The target is peptidyl-prolyl cis-trans isomerase: MAGIPPDNWRPSAVTLDTSMGPITVELYWEHAPLTCRNFAELSRRGYYNGTKFHRIIKDFMVQGGDPTGTGRGGGSIYDGKHFADELHPELKFTGAGILAMANAGPDTNGSQFFLTLAPSQWLDAKHTIFGRVCQGLGTLNRLGMVETDSQDRPLDEVKILRANPQG

Starting nanobody binder, numbered sequentially: QVQLQESGGGLVQPGGSLRLSCAASGSTSIISSLGWYRQAPGKQREQVATINRFGKANYADSVKGRFTISRDNAKNTVYLQMNSLKPEDTAVYYCNARLKVPSYYGSGSWGQGTQVTVSS

The two are predicted to dock like this:
């Protein structure tokens, strides 16, 4: 109940106002309705406000969405629990700017997500793809170039200041 | 899947040197970084040195200047040259591989460990 929005509330996009500028992602509601609902509602709740991109791998992806900042945390709107993958053969990791869920294996989606910086075909059919960057690809590229340690942690924090559903 | 095989541990006197090796096999093209961790009896496992696929290395303060991590990408092997060894370096040393997957922290691959003992 409380906390699961109506089925007809389907914002077409979310703008991530990051410490390095805005990134707007459009959501693939037809392919991944559970995942899109989770992401849009966590965004509306301010769940991602102040969360950092805790893992950035040059030429691969930026990962965030963990309010604890540890890389081990985050929960869904579905009673805080993990939820099922929404995998489709027509959606593949073909390039930069793909929005997808981080996980710990099948059906372990929580709140952590990533944006690709390059094709990543070894991830095909293993991570729910639920959107793409439609504005701010330049900001994403700059975010992917920040200096990191050998465990891919940014040396200087980069974070989501606010995430705003739109449309 | 990535498998890790450590070697090179042993007994050495203070001031001595050892070189640890960790060979990775399996799906090695998706390795993001390789590293060495250690755990002494009664203590938490701690990072010693890590190196990513671009050659960038990080070291724990306690080993800087004495230990050197390097990797041979063609052999998918990482090395830890340990010089000026101290009794405090006595521990089981574990190899770890972090993978190019967007996973939760702690999901990397670990070796079985190799004992390093520095005794007077």
């Amino acid at each position: 109940m409380a906390g699961i929005p109506p089925d007809n509330w389907r914002p077409s996009a979310v703008t991530l106002d990051t410490s390095m500028g805005p990134i707007t992602v459009e959501l693939y509601w037809e392919h991944a309705p559970l995942t899109c609902r989770n992401f849009a509602e966590l965004s509306r709740r301010g769940y991602y406000n102040g969360t950092k991109f805790h893992r950035i791998i040059k030429d691969f992806m930026v990962q965030g969405g963990d309010p604890t900042g540890t890389g081990r945390g985050g929960g869904s709107i579905y009673d805080g629990k993990h939820f099922a993958d929404e995998l489709h053969p027509e959606l593949k990791f073909t390039g930069a700017g793909i929005l997808a869920m981080a996980n710990a294996g099948p059906d372990t989606n929580g709140s952590q997500f990533f944006l690709t910086l390059a094709p990543s075909q070894w991830l095909d059919a293993k991570h729910t793809i639920f959107g793409r960057v439609c504005q701010g690809l330049g900001t994403l590229n700059r975010l992917g170039m920040v200096e990191t340690d050998s465990q891919d942690r940014p040396l200087d924090e980069v974070k989501i200041l606010r995430a705003n559903p739109q449309g | 899947q990535v498998q890790l095989q450590e070697s090179g541990g042993g007994l050495v006197q203070p001031g001595g040197s050892l070189r640890l090796s960790c060979a990775a096999s399996g799906s090695t093209s998706i390795i993001s970084s390789l590293g060495w961790y250690r755990q002494a009896p009664g203590k938490q496992r701690e990072q010693v040195a890590t190196i990513n696929r671009f050659g960038k290395a990080n070291y724990a303060d306690s080993v800087k200047g004495r230990f050197t991590i390097s990797r041979d990408n063609a052999k998918n092997t990482v090395y830890l040259q340990m010089n000026s060894l101290k009794p405090e370096d006595t521990a089981v040393y574990y190899c770890n591989a972090r993978l190019k997957v967007p996973s939760y922290y702690g999901s990397g691959s670990w070796g079985q460990g190799t004992q390093v003992t520095v005794s007077s």

All structures and binding outcomes here are computed predictions, not measurements.

## Trial 1

In the binder's CDR3 loop, Lys100 touches target Phe60 and Trp122, and Tyr105 touches target Gly71, Arg72 and Arg153. Could Lys100Leu/Tyr105Asp cost the binder some grip?

Prediction: No, the modelled grip tightens, and both swaps carry forward. Leu100 also reaches target Ile57, while Asp105 forms a salt bridge with Arg153. Either nonpolar packing or charge pairing could explain the gain.

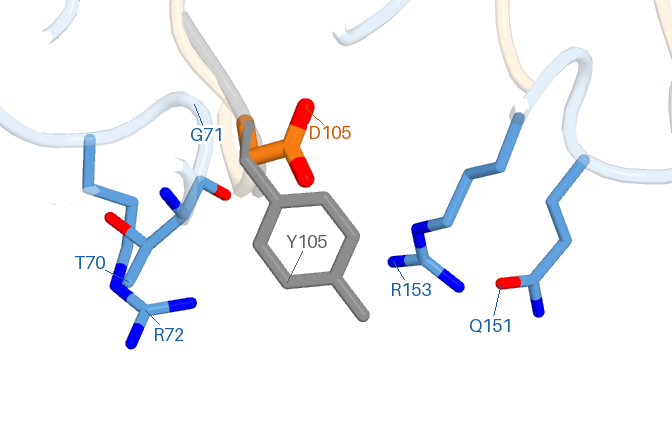
Tyr105Asp (old side chain gray, new orange) beside target Gly71, Arg72 and Arg153 (blue). Dashes in these pictures mark polar contacts in a single prediction; the text counts only contacts that most of the models share.

## Trial 2

Binder Leu100 lies against target Ile57, Phe60 and Trp122. How does predicted affinity change with Leu100Gln?

Prediction: It falls. Gln100 keeps both aromatic contacts but loses Ile57, suggesting that a polar amide suits this greasy patch less than leucine does.

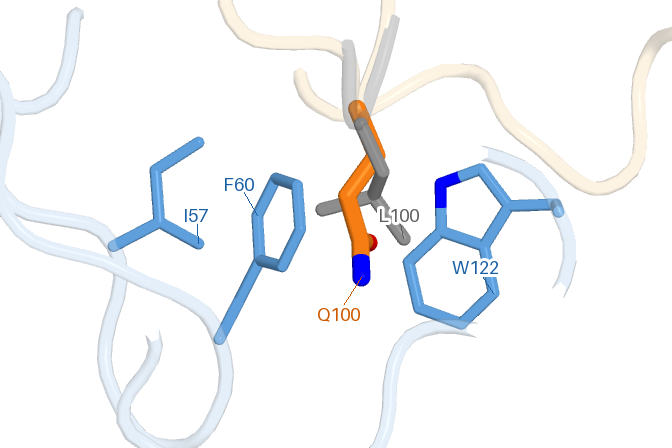
Leu100Gln beside target Ile57, Phe60 and Trp122.

## Trial 3

In CDR2, Asn58 hydrogen-bonds to target Ser150. CDR3's Pro102 nestles among target Phe60, Met61, Ala102, Phe114, Leu123 and His127. Does Asn58Gln/Pro102Thr leave affinity intact?

Prediction: No, computed affinity drops. Gln58 retains only a bond to Ser150's backbone. Thr102 hydrogen-bonds to His127 but packs less extensively and loses a backbone bond to target Asn103. Either swap could be responsible.

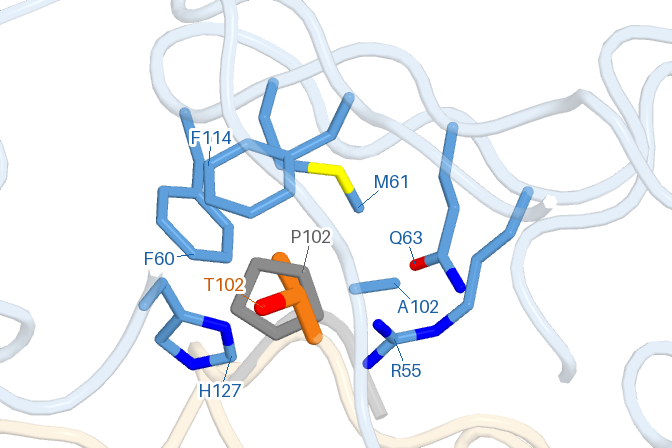
Pro102Thr among target Phe60, Met61, Phe114 and His127.

## Trial 4

CDR1's Ile30 touches target Trp122. In CDR3, Val101's backbone bonds to target Arg55, and Ser107 has no stable partner. How does Ile30Leu/Val101Ile/Ser107Asn compare with the running best?

Prediction: It probably outperforms it, and all three swaps carry forward. Leu30 and Ile101 preserve the old contacts, Asn107 grazes target Asn103 and Ala104, and binder Asn52 now meets target Ser150. These small changes leave the cause unclear.

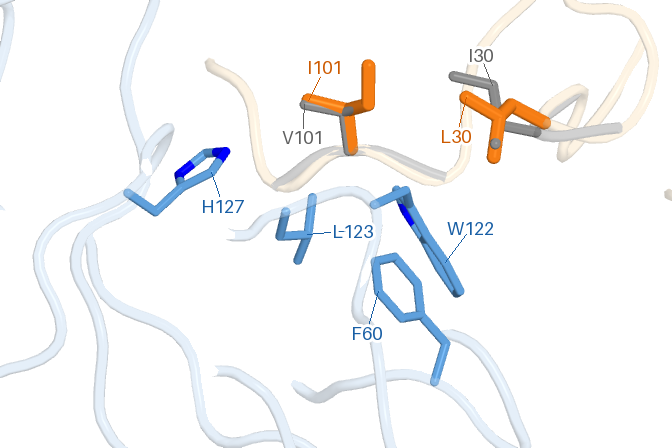
Val101Ile and Ile30Leu near target Phe60, Trp122 and Leu123.

## Trial 5

CDR2's Arg53 bonds to target Lys58's backbone, and CDR3's Arg98 rests against the like-charged target Arg55. What binding outcome is expected from Arg53Gln/Arg98Gly?

Prediction: Binding is likely impaired. Neither new residue holds a lasting target contact. Those losses, or glycine's flexibility, may outweigh any relief from charge repulsion.

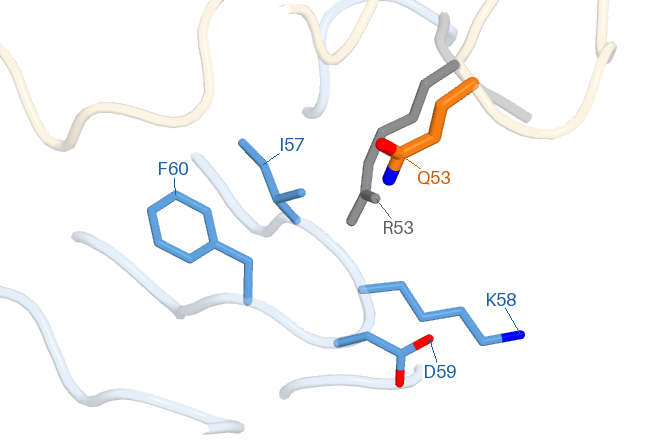
Arg53Gln near target Lys58 and Asp59.

## Trial 6

Binder Leu100 covers target Ile57, Phe60 and Trp122, Pro102 fills the neighbouring pocket, and Ser103's backbone bonds to target Gln63. Could Leu100Phe/Pro102Phe/Ser103Leu loosen the grip?

Prediction: Yes, the modelled grip loosens greatly. The binder cannot be placed reliably, so its new contacts are unknown. Three larger side chains may overcrowd a closely fitting loop.

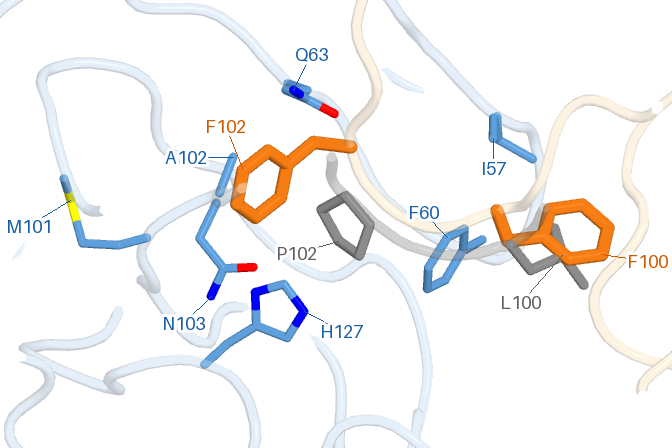
Pro102Phe and Leu100Phe, overlaid on the earlier pose, near target Ile57, Phe60 and His127.

## Trial 7

Binder Leu30 leans on target Trp122. What happens to predicted affinity with Leu30Tyr?

Prediction: It falls. Tyr30 still touches Trp122, but binder Ser32 loses its hydrogen bond to target Asp152. The larger ring may disturb how CDR1 sits.

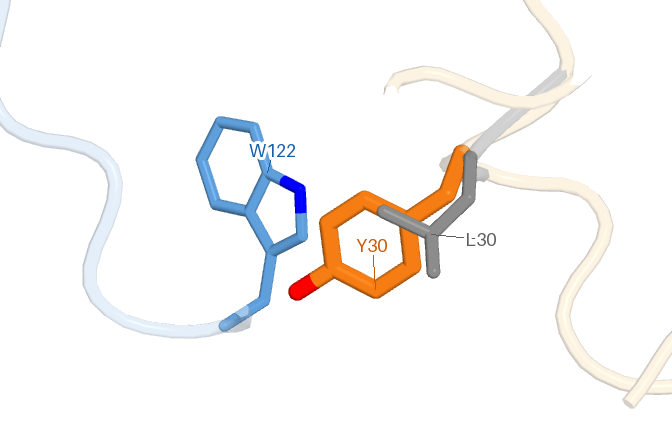
Leu30Tyr beside target Trp122.

## Trial 8

CDR1's Ser32 hydrogen-bonds to target Asp152. Does Ser32Arg preserve affinity?

Prediction: No, computed affinity drops sharply. Arg32 forms a salt bridge with Asp152 and touches target Ile57, but binder Thr50 and Asn52 lose contacts with target Ser150, and Arg53 loses its bond to target Lys58. Accommodating the long side chain probably costs CDR2 more than the charge pair returns.

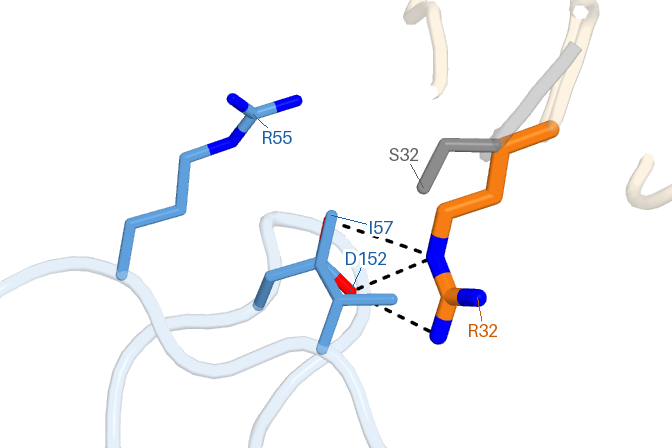
Ser32Arg beside target Arg55, Ile57 and Asp152.

## Trial 9

Binder Leu30 touches target Trp122, Ser32 bonds to target Asp152, and CDR2's Ile51 brushes target Ser150. How does Leu30Ala/Ser32Asp/Ile51Phe fare against the running best?

Prediction: It probably underperforms by a wide margin. Ala30 still meets Trp122, but Asp32 and Phe51 have no stable partners. The binder shifts, losing bonds to target Ser150 and Gln151, although its Arg98 gains a salt bridge with Asp152. Repulsion between Asp32 and Asp152 may contribute.

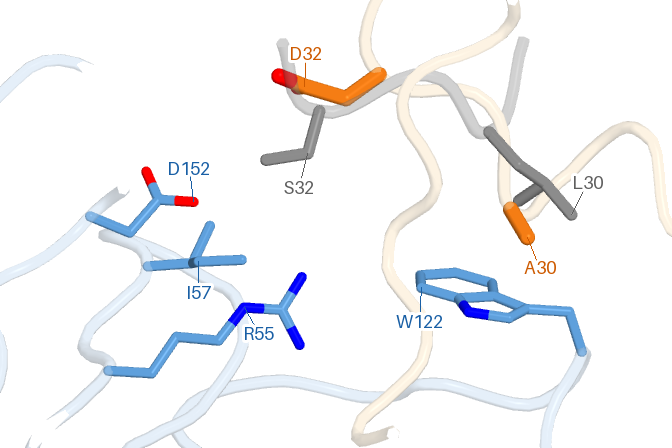
Ser32Asp and Leu30Ala near target Trp122 and Asp152.

## Trial 10

CDR2's Lys56 pairs with target Glu147 and bonds to target Thr148's backbone, while Leu100 covers target Ile57, Phe60 and Trp122. What is expected of Lys56Asn/Leu100Ala?

Prediction: Binding is likely impaired. Asn56 only skims target Thr148 and Ser150, and Ala100 packs against Phe60 alone. Both shorter side chains seem to lack the necessary reach, and asparagine also lacks the charge.

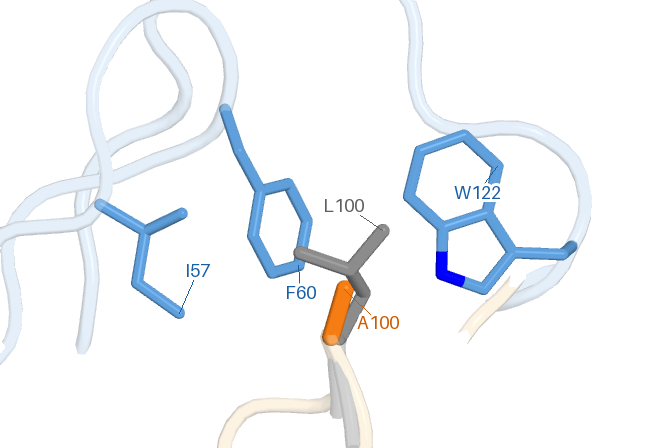
Leu100Ala beside target Ile57, Phe60 and Trp122.

## Trial 11

Binder Arg53 bonds to target Lys58, and Leu100 covers the target's Ile57 patch. CDR3's Tyr104 lies against target Ala102, Asn103, Ala104 and Gln112, bonding to the target backbone at Thr108 and Gly110. Could Arg53Thr/Leu100Ile/Tyr104Leu cost some grip?

Prediction: Yes, the modelled grip loosens greatly. Thr53 disengages, Ile100 misses Ile57, and Leu104 loses target Ala102, Thr108 and Gly110. Losses at three sites plausibly add up.

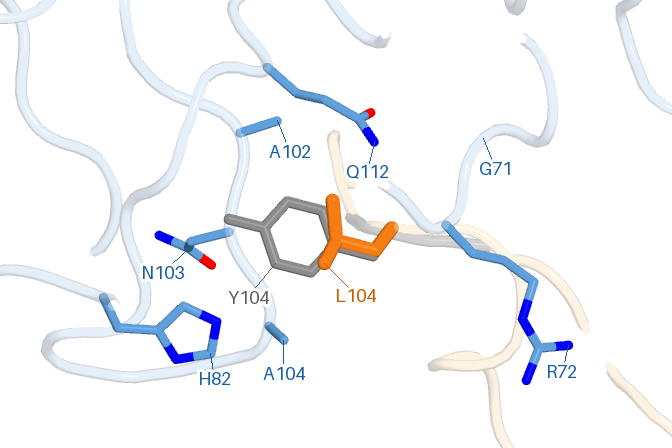
Tyr104Leu among target Ala102, Asn103, Ala104 and Gln112.

## Trial 12

Binder Leu30 touches target Trp122, and Tyr104 bonds to the target backbone at Asn103, Thr108 and Gly110. How does predicted affinity respond to Leu30Phe/Tyr104Phe?

Prediction: It falls. Both rings preserve the packing, but Phe104 loses those hydrogen bonds, and binder Ser32 releases target Asp152. The missing hydroxyl may matter, though trial 7 suggests that a ring at position 30 has its own cost.

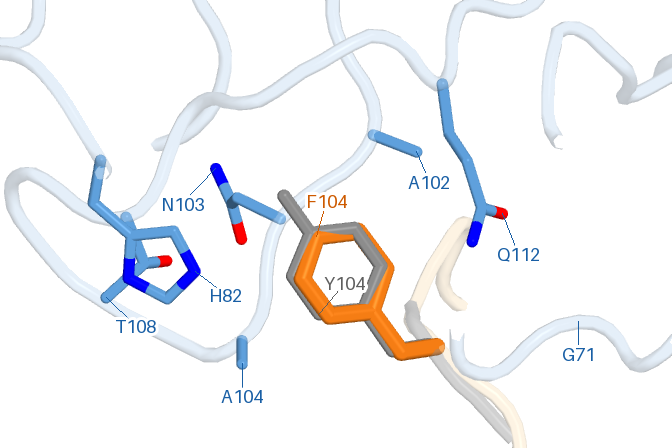
Tyr104Phe near target Asn103, Thr108 and Gln112.

## Trial 13

In CDR3, Leu99's backbone bonds to target Arg55, and Pro102 occupies the pocket around target Phe114. Does Leu99Trp/Pro102Gln leave affinity intact?

Prediction: No, computed affinity drops steeply, and no dependable binding arrangement emerges. Flexible, polar glutamine may suit the largely nonpolar pocket poorly, or tryptophan's bulk may distort the loop.

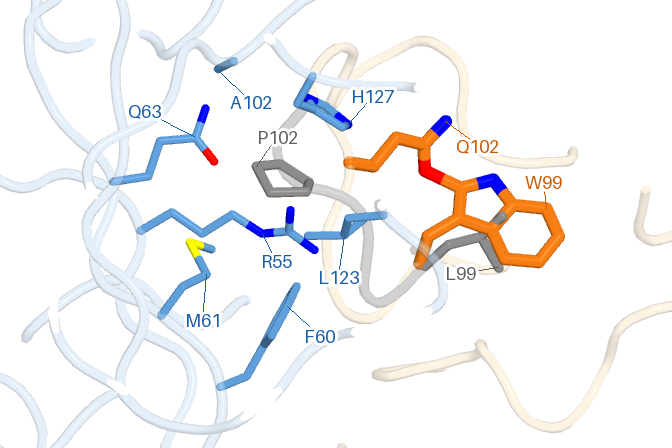
Pro102Gln and Leu99Trp, overlaid on the earlier pose, near target Arg55, Phe60 and His127.

## Trial 14

Binder Asn58 hydrogen-bonds to both the side chain and backbone of target Ser150. How does Asn58Phe compare with the running best?

Prediction: It probably outperforms it, and the swap carries forward. Phe58 lies against target Asp149 and Ser150, while binder Phe54 and Arg98 gain packing with target Asp59 and Gln151, respectively. Hydrogen bonds disappear at binder positions 32, 50 and 58. Broader packing may repay that loss, since polar groups can bond to water instead.

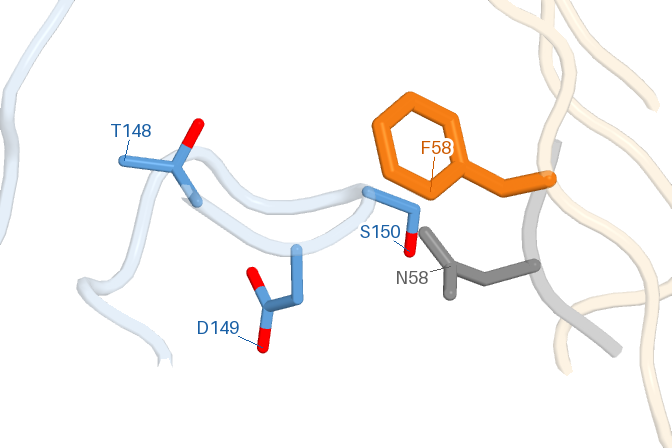
Asn58Phe beside target Thr148, Asp149 and Ser150.

## Trial 15

Binder Phe58 touches target Asp149 and Ser150, Leu100 now meets target Phe60 and Trp122, and Pro102 fills its pocket. What outcome is expected from Phe58Tyr/Leu100Ile/Pro102Ser?

Prediction: Binding is likely much impaired, with the binder's placement too uncertain to assign contacts. Losing proline's rigid, nonpolar ring is a plausible cause, but the other swaps may contribute.

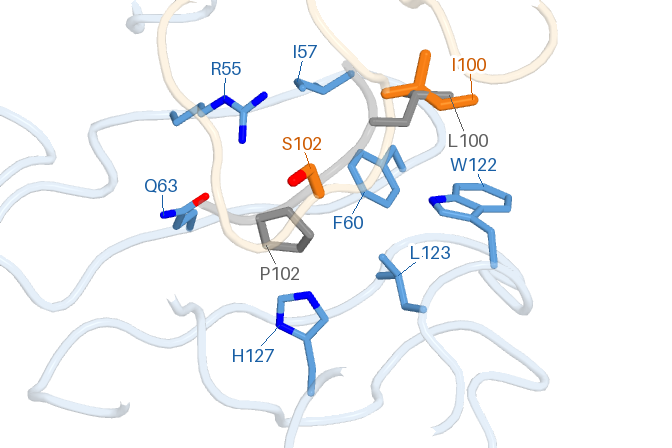
Pro102Ser and Leu100Ile, overlaid on the earlier pose, near target Phe60, Trp122 and His127.

## Trial 16

Binder Leu100 touches target Phe60 and Trp122, and Ile101's backbone bonds to target Arg55. Could Leu100Ile/Ile101Leu weaken the grip?

Prediction: Yes, the modelled grip loosens greatly. The contacts persist and do not explain the loss. Moving the side chains' branch points might strain the loop.

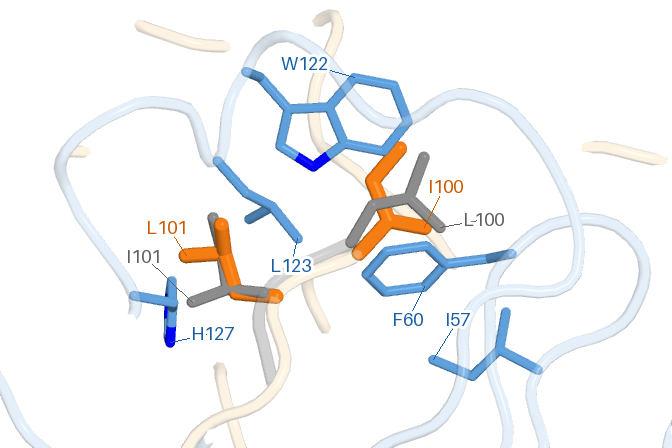
Leu100Ile and Ile101Leu near target Phe60, Trp122 and Leu123.

## Trial 17

Binder Pro102 fills its pocket, Ser103 bonds to target Gln63, and Tyr104 bonds to target Asn103, Thr108 and Gly110. How does predicted affinity change with Pro102Ser/Ser103Arg/Tyr104Phe?

Prediction: It falls sharply, and no trustworthy bound structure results. Removing proline's ring and tyrosine's hydroxyl while inserting a bulky charge between them may unseat CDR3.

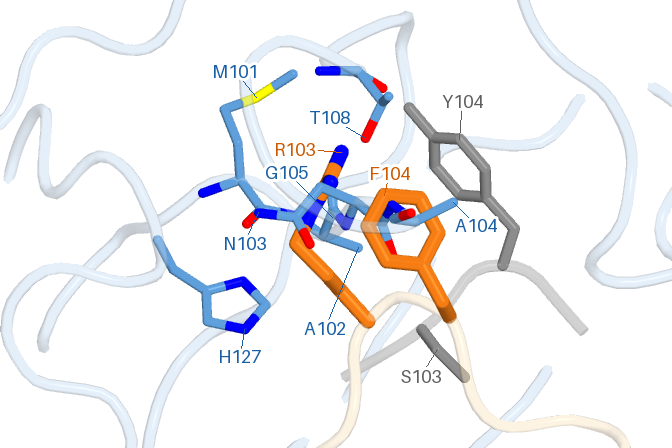
Ser103Arg and Tyr104Phe, overlaid on the earlier pose, near target Ala102, Asn103 and Thr108.

## Trial 18

Binder Phe58 rests on target Asp149 and Ser150, and Leu100 on target Phe60 and Trp122. Does Phe58Tyr/Leu100Met preserve affinity?

Prediction: Yes, computed affinity is about the same, and the running best stays unchanged. Both replacements keep the same partners, probably because they conserve aromatic and nonpolar character, respectively.

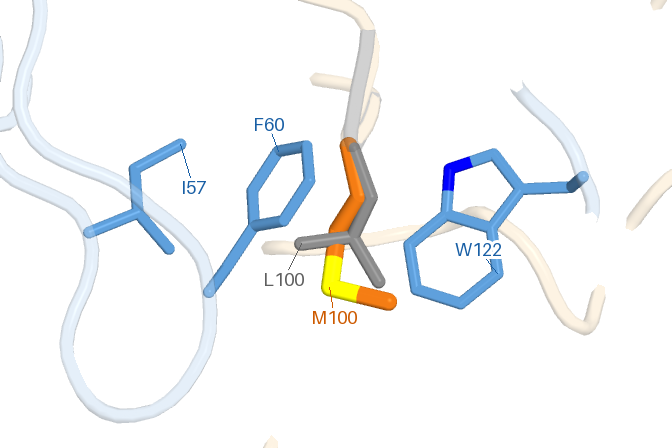
Leu100Met beside target Ile57, Phe60 and Trp122.

## What the target wants

The best design overall carries Ile30Leu/Asn58Phe/Lys100Leu/Val101Ile/Tyr105Asp/Ser107Asn. Its interface is confidently modelled, and it is predicted to bind far better than the start.

Final sequence: QVQLQESGGGLVQPGGSLRLSCAASGSTSLISSLGWYRQAPGKQREQVATINRFGKAFYADSVKGRFTISRDNAKNTVYLQMNSLKPEDTAVYYCNARLLIPSYDGNGSWGQGTQVTVSS

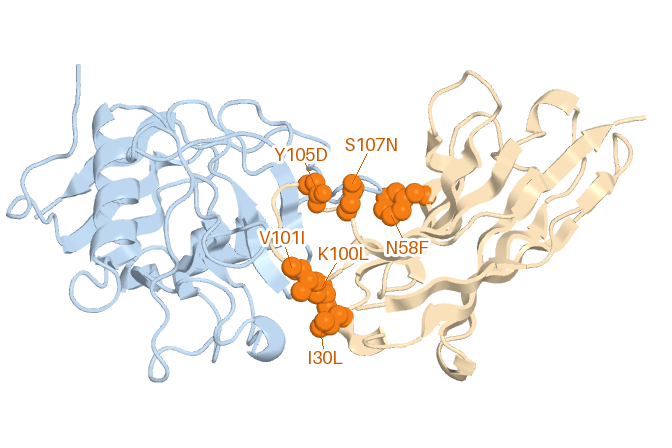
The final complex, with the target pale blue, the binder pale orange and changed side chains as orange spheres.

The predictions favor an interface carried by CDR3, whose backbone bonds to target Arg55, Gln63, Asn103 and Trp122. They favor leucine, or perhaps methionine, at binder position 100 against the aromatic patch, Pro102 in the nonpolar pocket, and Tyr104 for both packing and hydrogen bonding. Every variant replacing Pro102 or Tyr104 fares worse, though always alongside other swaps.

Around this core, they favor a binder with aliphatic Leu30, small Ser32, Arg53 reaching the target backbone, positive Lys56 opposite target Glu147, and an aromatic ring at position 58, the only gain traced to a single swap. They disfavor tyrosine at binder position 30, arginine at 32 and glutamine at 100. Less directly, they argue against aspartate at 32, isoleucine at 100 and added bulk in the middle of CDR3.